The target is a Holliday junction resolvase from unclassified Caudoviricetes.

Target sequence: MNGKGFEKLIKESCVLQGVDITRLFDAGSYVGGEQTGTGRRFTTKNICDFILFDEGKIVFVEAKHRKQSITFESITQRKGLQKKYEASSQGKLLDCGLLVWFGNVEQCWWVHVGALDELQFITGKKSFNAKDCMKLSEEHPALCMLVDQYVPTGKRAMKLDMKTFVFDC

Starting minibinder: NEEEEEKRKEEQEAQVDLLEELLEHFLQQPDMSPERKRKLLENIEIAAAQSDSDESEKEEMRRVLKEFREKLERILSQ

Structure prediction before any mutation:
């Protein structure tokens, strides 16, 4: 499964469970092709890939597909926004995190943005993998969760349980 | 008790500030269609009303959302 396949899986899993999902596109500037005066720079980067709405919660989701690990630097470009979410983490309305697919273990992990500093401290590395996520989840189960995989009744294709992390259950 | 209440107030202010920042971000999306902007705003309004936030936080969110809805409709009616 590639990154496009992972995004499709997220969308289909949300639709199946009645979680309202909106995909954000980075640049209205590249939609429709050649309109920008600034060339191909996507300077109007969106906050995240998806916004989820369910039962009084708005969850901003950045989707990452990696074989084995993801670098912290690839995430920290949103530090201003992430710092605001960290200050308001476990808030009643707004939340923000990463859905990371690790292809080598075929696992999807939810990592709350408020956990990134702790994850970096625990690993002592410039990147983290699924084992690092598991370690974080043992100490901070509300901030890092293995997203359950299931096969819907009467189906063969796997889906993600998107309600695992949206409701803090 | 007083420290806990001040902490809650700070968290509430941060959530409202985040909502404002989000709304400004959406308003500035040049390629998002008017229909899509209205739908997104509607979804945010519904989520805010259904949230576990306390009533003072919800009142502030309603005020912010109403202000942005008025701004959005003004822009789209030009």
């Amino acid at each position: 499964m590639n990154g496009k396949g992972f995004e499709k899986l997220i969308k289909e899993s949300c639709v199946l469970q009645g979680v309202d999902i909106t995909r954000l596109f980075d640049a209205g500037s590249y939609v429709g092709g050649e309109q920008t005066g600034t060339g191909r720079r996507f300077t109007t980067k969106n906050i995240c890939d998806f916004i989820l709405f369910d039962e009084g919660k708005i969850v901003f989701v950045e989707a990452k597909h990696r074989k084995q690990s993801i670098t912290f630097e690839s995430i920290t470009q949103r530090k201003g926004l992430q710092k605001k979410y960290e200050a308001s983490s476990q808030g009643k309305l707004l939340d923000c995190g990463l859905l990371v697919w690790f292809g080598n273990v075929e696992q999807c992990w939810w990592v709350h943005v408020g956990a990134l500093d702790e994850l970096q401290f625990i690993t002592g590395k410039k990147s983290f993998n699924a084992k690092d996520c598991m370690k974080l989840s043992e100490e901070h189960p509300a901030l890092c969760m293995l997203v359950d995989q299931y096969v819907p009744t009467g189906k063969r294709a796997m889906k993600l349980d998107m309600k695992t992390f949206v409701f803090d259950c | 008790n007083e420290e806990e209440e001040e902490k809650r107030k700070e968290e509430q202010e941060a959530q409202v500030d985040l909502l404002e920042e989000l709304l400004e971000h959406f308003l500035q999306q040049p390629d998002m269609s008017p229909e899509r902007k209205r739908k997104l705003l509607e979804n945010i309004e519904i989520a805010a009303a259904q949230s576990d936030s306390d009533e003072s936080e919800k009142e502030e969110m309603r005020r912010v959302l109403k202000e942005f809805r008025e701004k959005l409709e003004r822009i789209l009616s030009q």

All structures and effects on binding described here were computed, and none has been tested by experiment.

## Variant 1: L18S/L19F/I44L

In the binder's first helix, L18 lay against target L81, K84, Y85 and L94, while L19 only grazed L94. In the second helix, I44 met target F53 and I58.

The calculation disfavored this variant, and the starting design remained the running best. No reliable bound arrangement emerged, so the new contacts could not be read. Replacing a well-surrounded leucine with a small, polar serine may have cost hydrophobic packing, although the other edits could also have contributed.

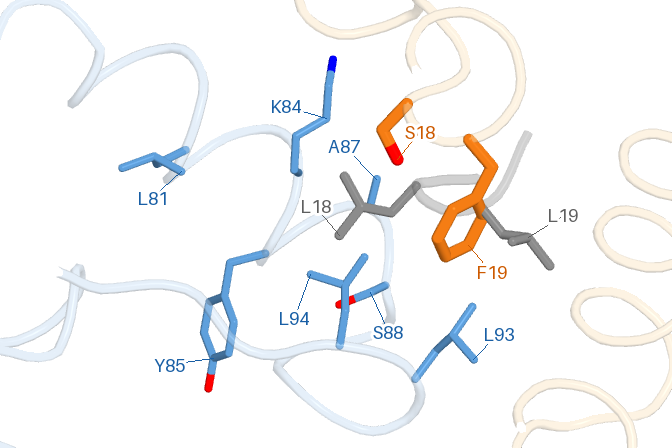
L18S and L19F near target L81, K84, Y85 and L94, with old side chains gray, new ones orange and target residues blue. Throughout, dashed lines are the polar contacts of just the one model drawn; the text counts only contacts that most of the models share.

## Variant 2: D31N/L40F

Binder loop residue D31 had no lasting contact with the target, and L40, in the second helix, rested on target F53.

The calculation showed no preference, and neither edit was kept. N31 stayed unengaged, while the larger F40 reached target T22, I51 and F53 as the binder shifted. Wider contact alone did not improve predicted binding.

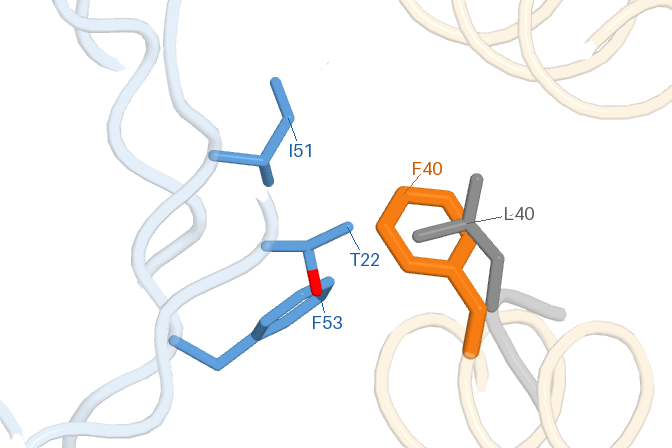
L40F beside target T22, I51 and F53.

## Variant 3: M32Y/A47Q

M32, in a binder loop, brushed target L24. A47, in the second helix, touched target I58.

This variant was favored and became the running best. Y32 hydrogen-bonded to the backbone of target R23. Q47 lay along target F53, G56 and I58 and hydrogen-bonded to the backbone of E55 and G56. Both new side chains could satisfy exposed backbone groups, a plausible source of the gain, though their shares were not separated.

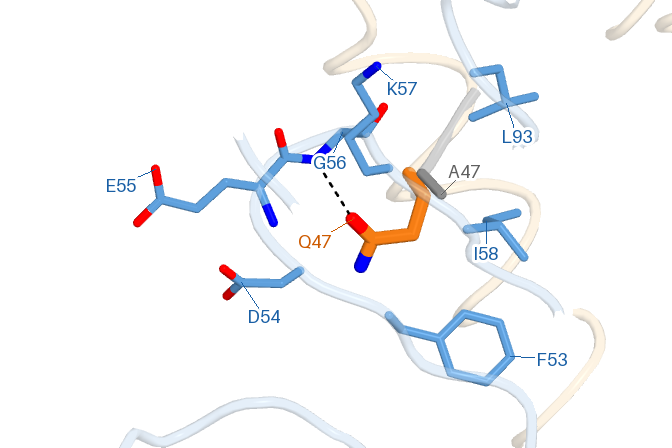
A47Q beside target F53, E55, G56 and I58.

## Variant 4: E10R/H25Y

Both edits fell in the binder's first helix, where E10 made no steady contact and H25 leaned on target I47.

The calculation favored the pair, and both were carried forward. R10 had no regular partner in this model, while Y25 settled against target L24 and binder Q47 added contact with target D54. Tyrosine's larger ring may have suited the leucine, but the change in charge at position 10 could also have mattered.

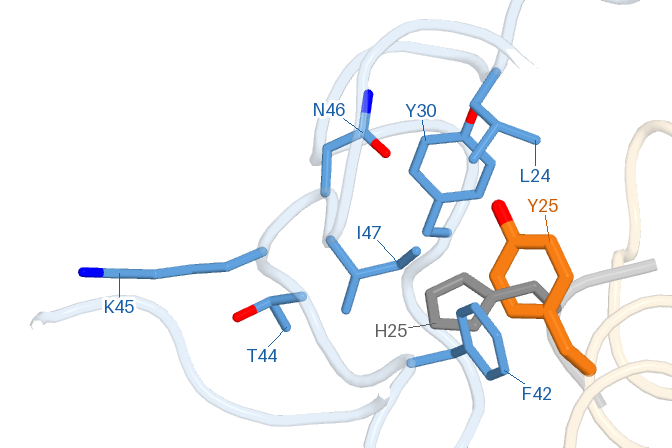
H25Y near target L24, N46 and I47.

## Variant 5: Q15R/P34A/N43K

Q15, in the binder's first helix, touched target G91 and L94 and hydrogen-bonded to the backbone of L93 and L94. In the second helix, P34 had no stable target contact, while N43 hydrogen-bonded to target D20 and rested on F53.

The variant was strongly favored and took over as the running best. K43 kept the F53 contact and formed a salt bridge with target D20. R15 lay against target A87 and L94, and A34 remained unengaged.

The binder also shifted: its E11 hydrogen-bonded to target Q90, A14 met E86, and L18 traded L94 for A87, while E21 lost its salt bridge to K84. The new charge pair and the reseated helix were both plausible causes, and no edit could be credited alone.

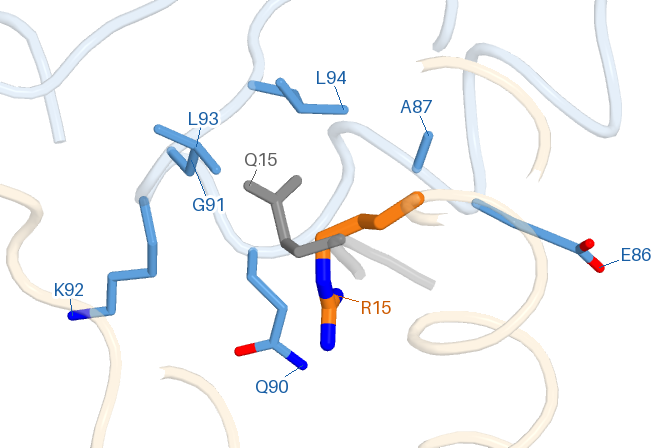
Q15R near target A87, G91, L93 and L94.

## Variant 6: K7R/Q28E/F68K

K7 in the binder's first helix and F68 in its third had no persistent target contacts. Q28, late in the first helix, grazed target T44.

The calculation strongly disfavored this set, and it was dropped. None of the new side chains engaged the target, yet binder E11 lost its hydrogen bonds to target S89 and Q90, and L19 left target L94. Any effect was probably indirect, perhaps through the binder's own packing or charge.

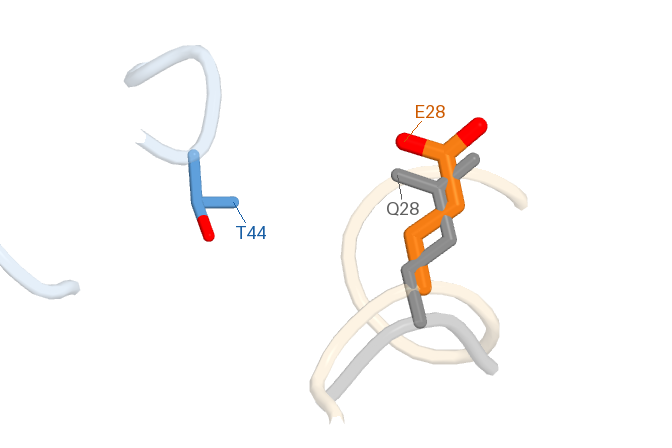
Q28E near target T44.

## Variant 7: K7R/L23M

Neither K7 nor L23, both in the binder's first helix, had a steady partner on the target.

This variant was neither favored nor disfavored, so the running best stood. R7 and M23 also stayed out of contact, and binder E11 lost its hydrogen bond to target Q90. These conservative edits, and the loss of that bond, appeared tolerable.

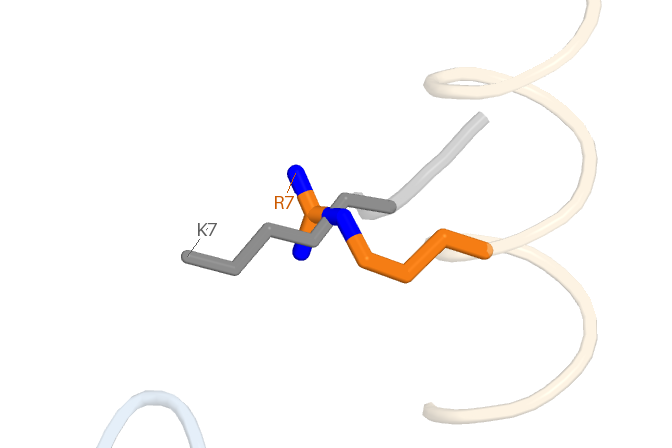
K7R, with no target residue close enough to be drawn.

## Variant 8: K7R/Q28E

These first-helix edits returned without F68K. Binder K7 had been unengaged, and Q28 had only skimmed target T44.

The pair was strongly disfavored and was discarded. Neither new residue held a target contact, but binder E21 and L22 lost target I47, and L19 lost L94, as other contacts formed nearby. F68K was therefore not needed for a large penalty. Suspicion fell on Q28E or the combination, although the contacts gave no clear mechanism.

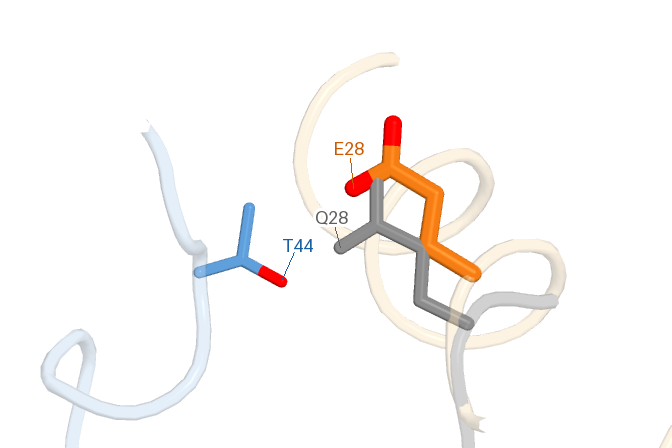
Q28E alongside target T44.

## Variant 9: E3S/E21D/L41F

E21, in the binder's first helix, touched target I47 and formed a salt bridge with K83. E3 in that helix and L41 in the next had no regular target contact.

The calculation was indifferent, and the running best was retained. The shorter D21 kept the salt bridge but lost I47, while S3 and F41 stayed unengaged. A new bridge from binder D17 to target K83 may have compensated.

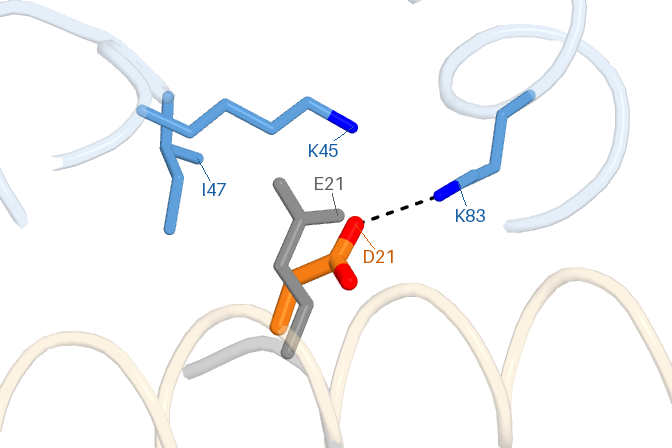
E21D near target I47 and K83.

## Variant 10: Q28E/D52N

Binder Q28 lay at the edge of target T44, and loop residue D52 brushed target K92.

Neither version was preferred by the calculation, and the edits were set aside. Both contacts remained marginal. Q28E was thus not always costly, and K7R had also been tolerated in variant 7. D52N may have offset the added negative charge, but the contacts left the difference from variant 8 unexplained.

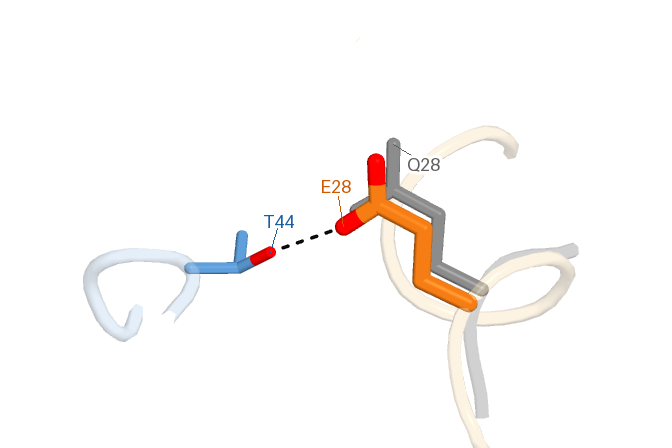
Q28E next to target T44.

## Variant 11: E11L/Q50R/M61Y

In the binder's first helix, E11 touched target E86 and hydrogen-bonded to S89 and Q90. Q50, in the second, grazed target E55 and G56, and M61, in the third, rested on target L93.

This combination was disfavored and was not adopted. L11 touched only target Q90, R50 formed a salt bridge with E55, and Y61 stayed on L93. The lost hydrogen bonds or the bulkier tyrosine may have outweighed the new charge pair.

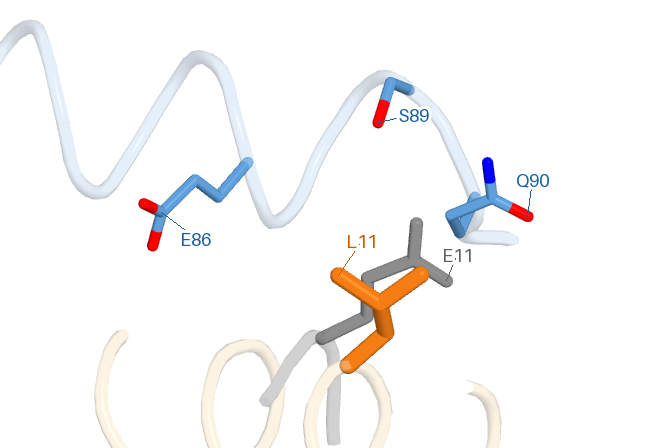
E11L near target E86, S89 and Q90.

## Variant 12: P30F/M61L

Binder loop residue P30 had no consistent target contact, while M61 in the third helix met target L93.

The calculation strongly disfavored the variant, leaving the running best in place. F30 reached target F42 and L61 still met L93, so these contacts did not explain the decline. Removing proline may have loosened the loop, or branched leucine may have fitted less well than flexible methionine.

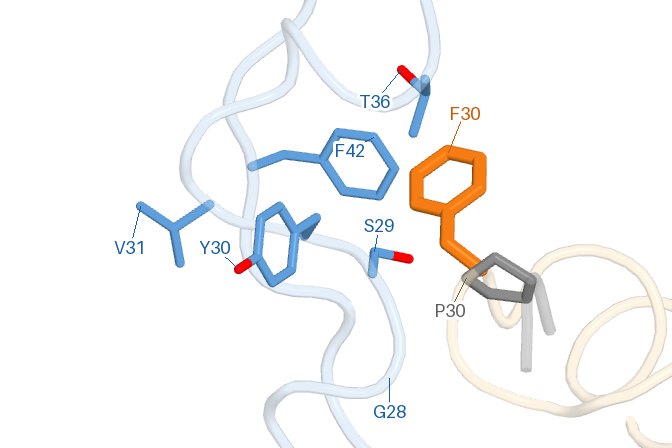
P30F near target Y30, V31 and F42.

## Variant 13: L22Y/Y25F

In the binder's first helix, L22 nestled among target I47, I51 and F60. Y25 touched target L24 and hydrogen-bonded to the backbone of target F25.

These edits were strongly disfavored and were not kept. Y22 retained target I47 and F60 but lost I51. The new phenylalanine, lacking a hydroxyl, lost the backbone bond and moved to target N46. Binder E11 also lost its hydrogen bonds. Crowding at position 22, loss of the polar anchor at 25, or both could have been responsible.

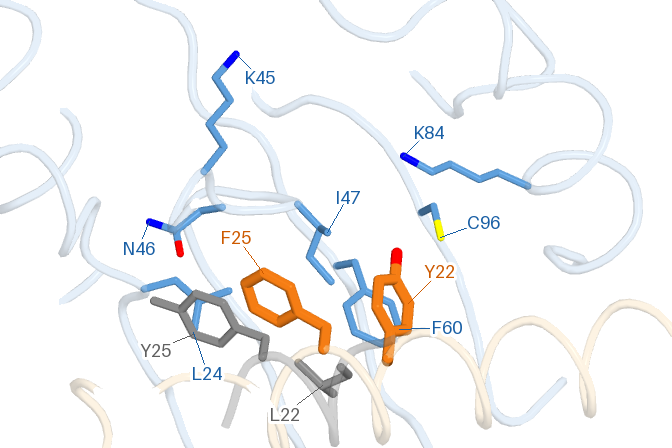
L22Y and Y25F near target L24, N46, I47 and F60.

## Variant 14: E11L/A48I

Binder E11 touched target E86 and hydrogen-bonded to S89 and Q90, while A48, in the second helix, contacted target L93.

The variant was neutral in the calculation, and the running best held. L11 lay against target E86, S89 and Q90, and I48 stayed on L93. Binder R15 and Q50 gained hydrogen bonds to the target backbone, possibly compensating for those lost. Glutamate at 11 was apparently replaceable, which weakened the case against E11L in variant 11.

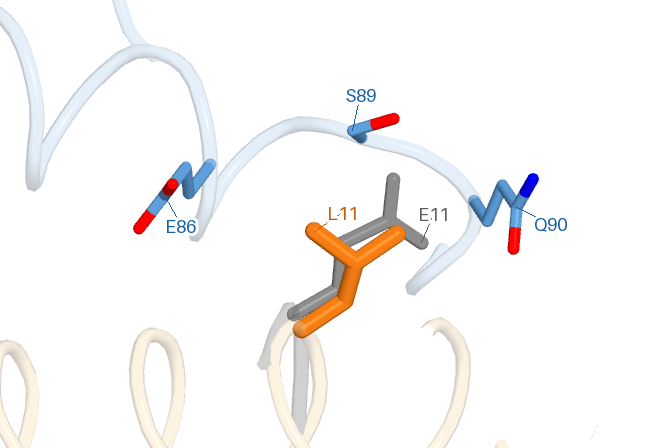
E11L beside target E86, S89 and Q90.

## Variant 15: R10M/K43E

In the running best, first-helix R10 formed a salt bridge with target E86. Second-helix K43 formed one with target D20 and also touched F53.

The calculation came out strongly against this pair, which was discarded. M10 had no steady contact, and E43 remained on target F53 but placed a negative charge near D20. Lost attraction and added repulsion probably explained the penalty, though the two sites were not tested separately.

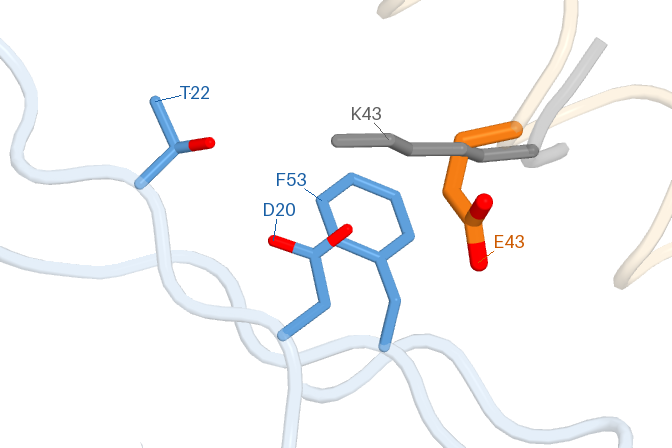
K43E near target D20, T22 and F53.

## Variant 16: E21D/I44L

Binder E21, in the first helix, touched target I47 and paired with K83. I44, in the second, sat against target F53 and I58.

This variant was strongly disfavored and was not carried forward. D21 again kept the salt bridge and lost I47. L44 retained both partners, but binder Q47 lost target D54. Since E21D had been tolerated in variant 9 and I44L had also appeared in disfavored variant 1, isoleucine's shape may have mattered, although I44L was never tried alone.

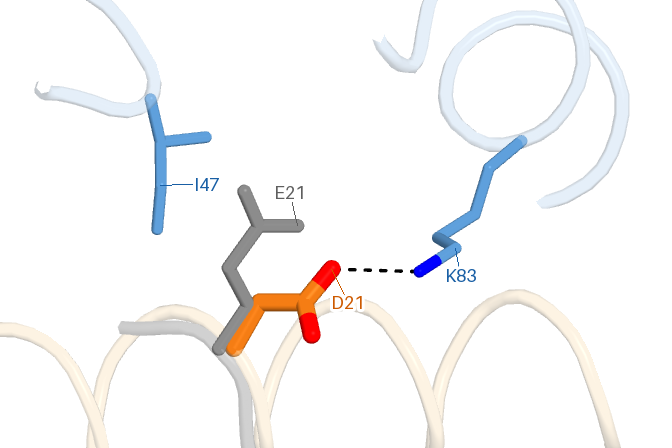
E21D beside target I47 and K83.

## What the target wants

The overall best was variant 5, carrying E10R/Q15R/H25Y/M32Y/P34A/N43K/A47Q. The calculation strongly favored it over the start and modeled its interface with confidence.

Final minibinder: NEEEEEKRKREQEARVDLLEELLEYFLQQPDYSAERKRKLLEKIEIQAAQSDSDESEKEEMRRVLKEFREKLERILSQ

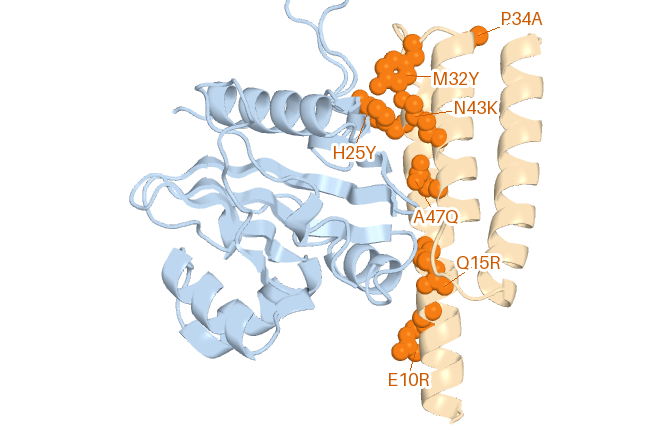
The final complex, with the target pale blue, the binder pale orange and side chains that differ from the start shown as orange spheres.

The predictions favored a hydrophobic center. Binder L18 and L22 together covered target A87, I47, I51 and F60, and I44 covered F53 and I58. Binder L19 and the long side chain of R15 met target L94, while A48, S51 and M61 surrounded L93.

Around that center, they favored designs with matched charges: positive side chains at binder 10 and 43 facing target E86 and D20, and an acidic one at 21 facing K83. They also favored designs whose side chains bonded to exposed backbone, with binder Y25 reaching target F25, and Q47 reaching E55 and G56. Binder positions 11 and 48 appeared more forgiving.

Because edits came in groups, the cautions remained inferences. The predictions argued against an acid facing target D20, a small polar residue at binder 18, a bulky ring at 22 together with loss of the hydroxyl at 25, and leucine at 44. They also weighed against combining K7R with Q28E, or P30F with M61L. Extra contacts alone were not enough to improve predicted binding.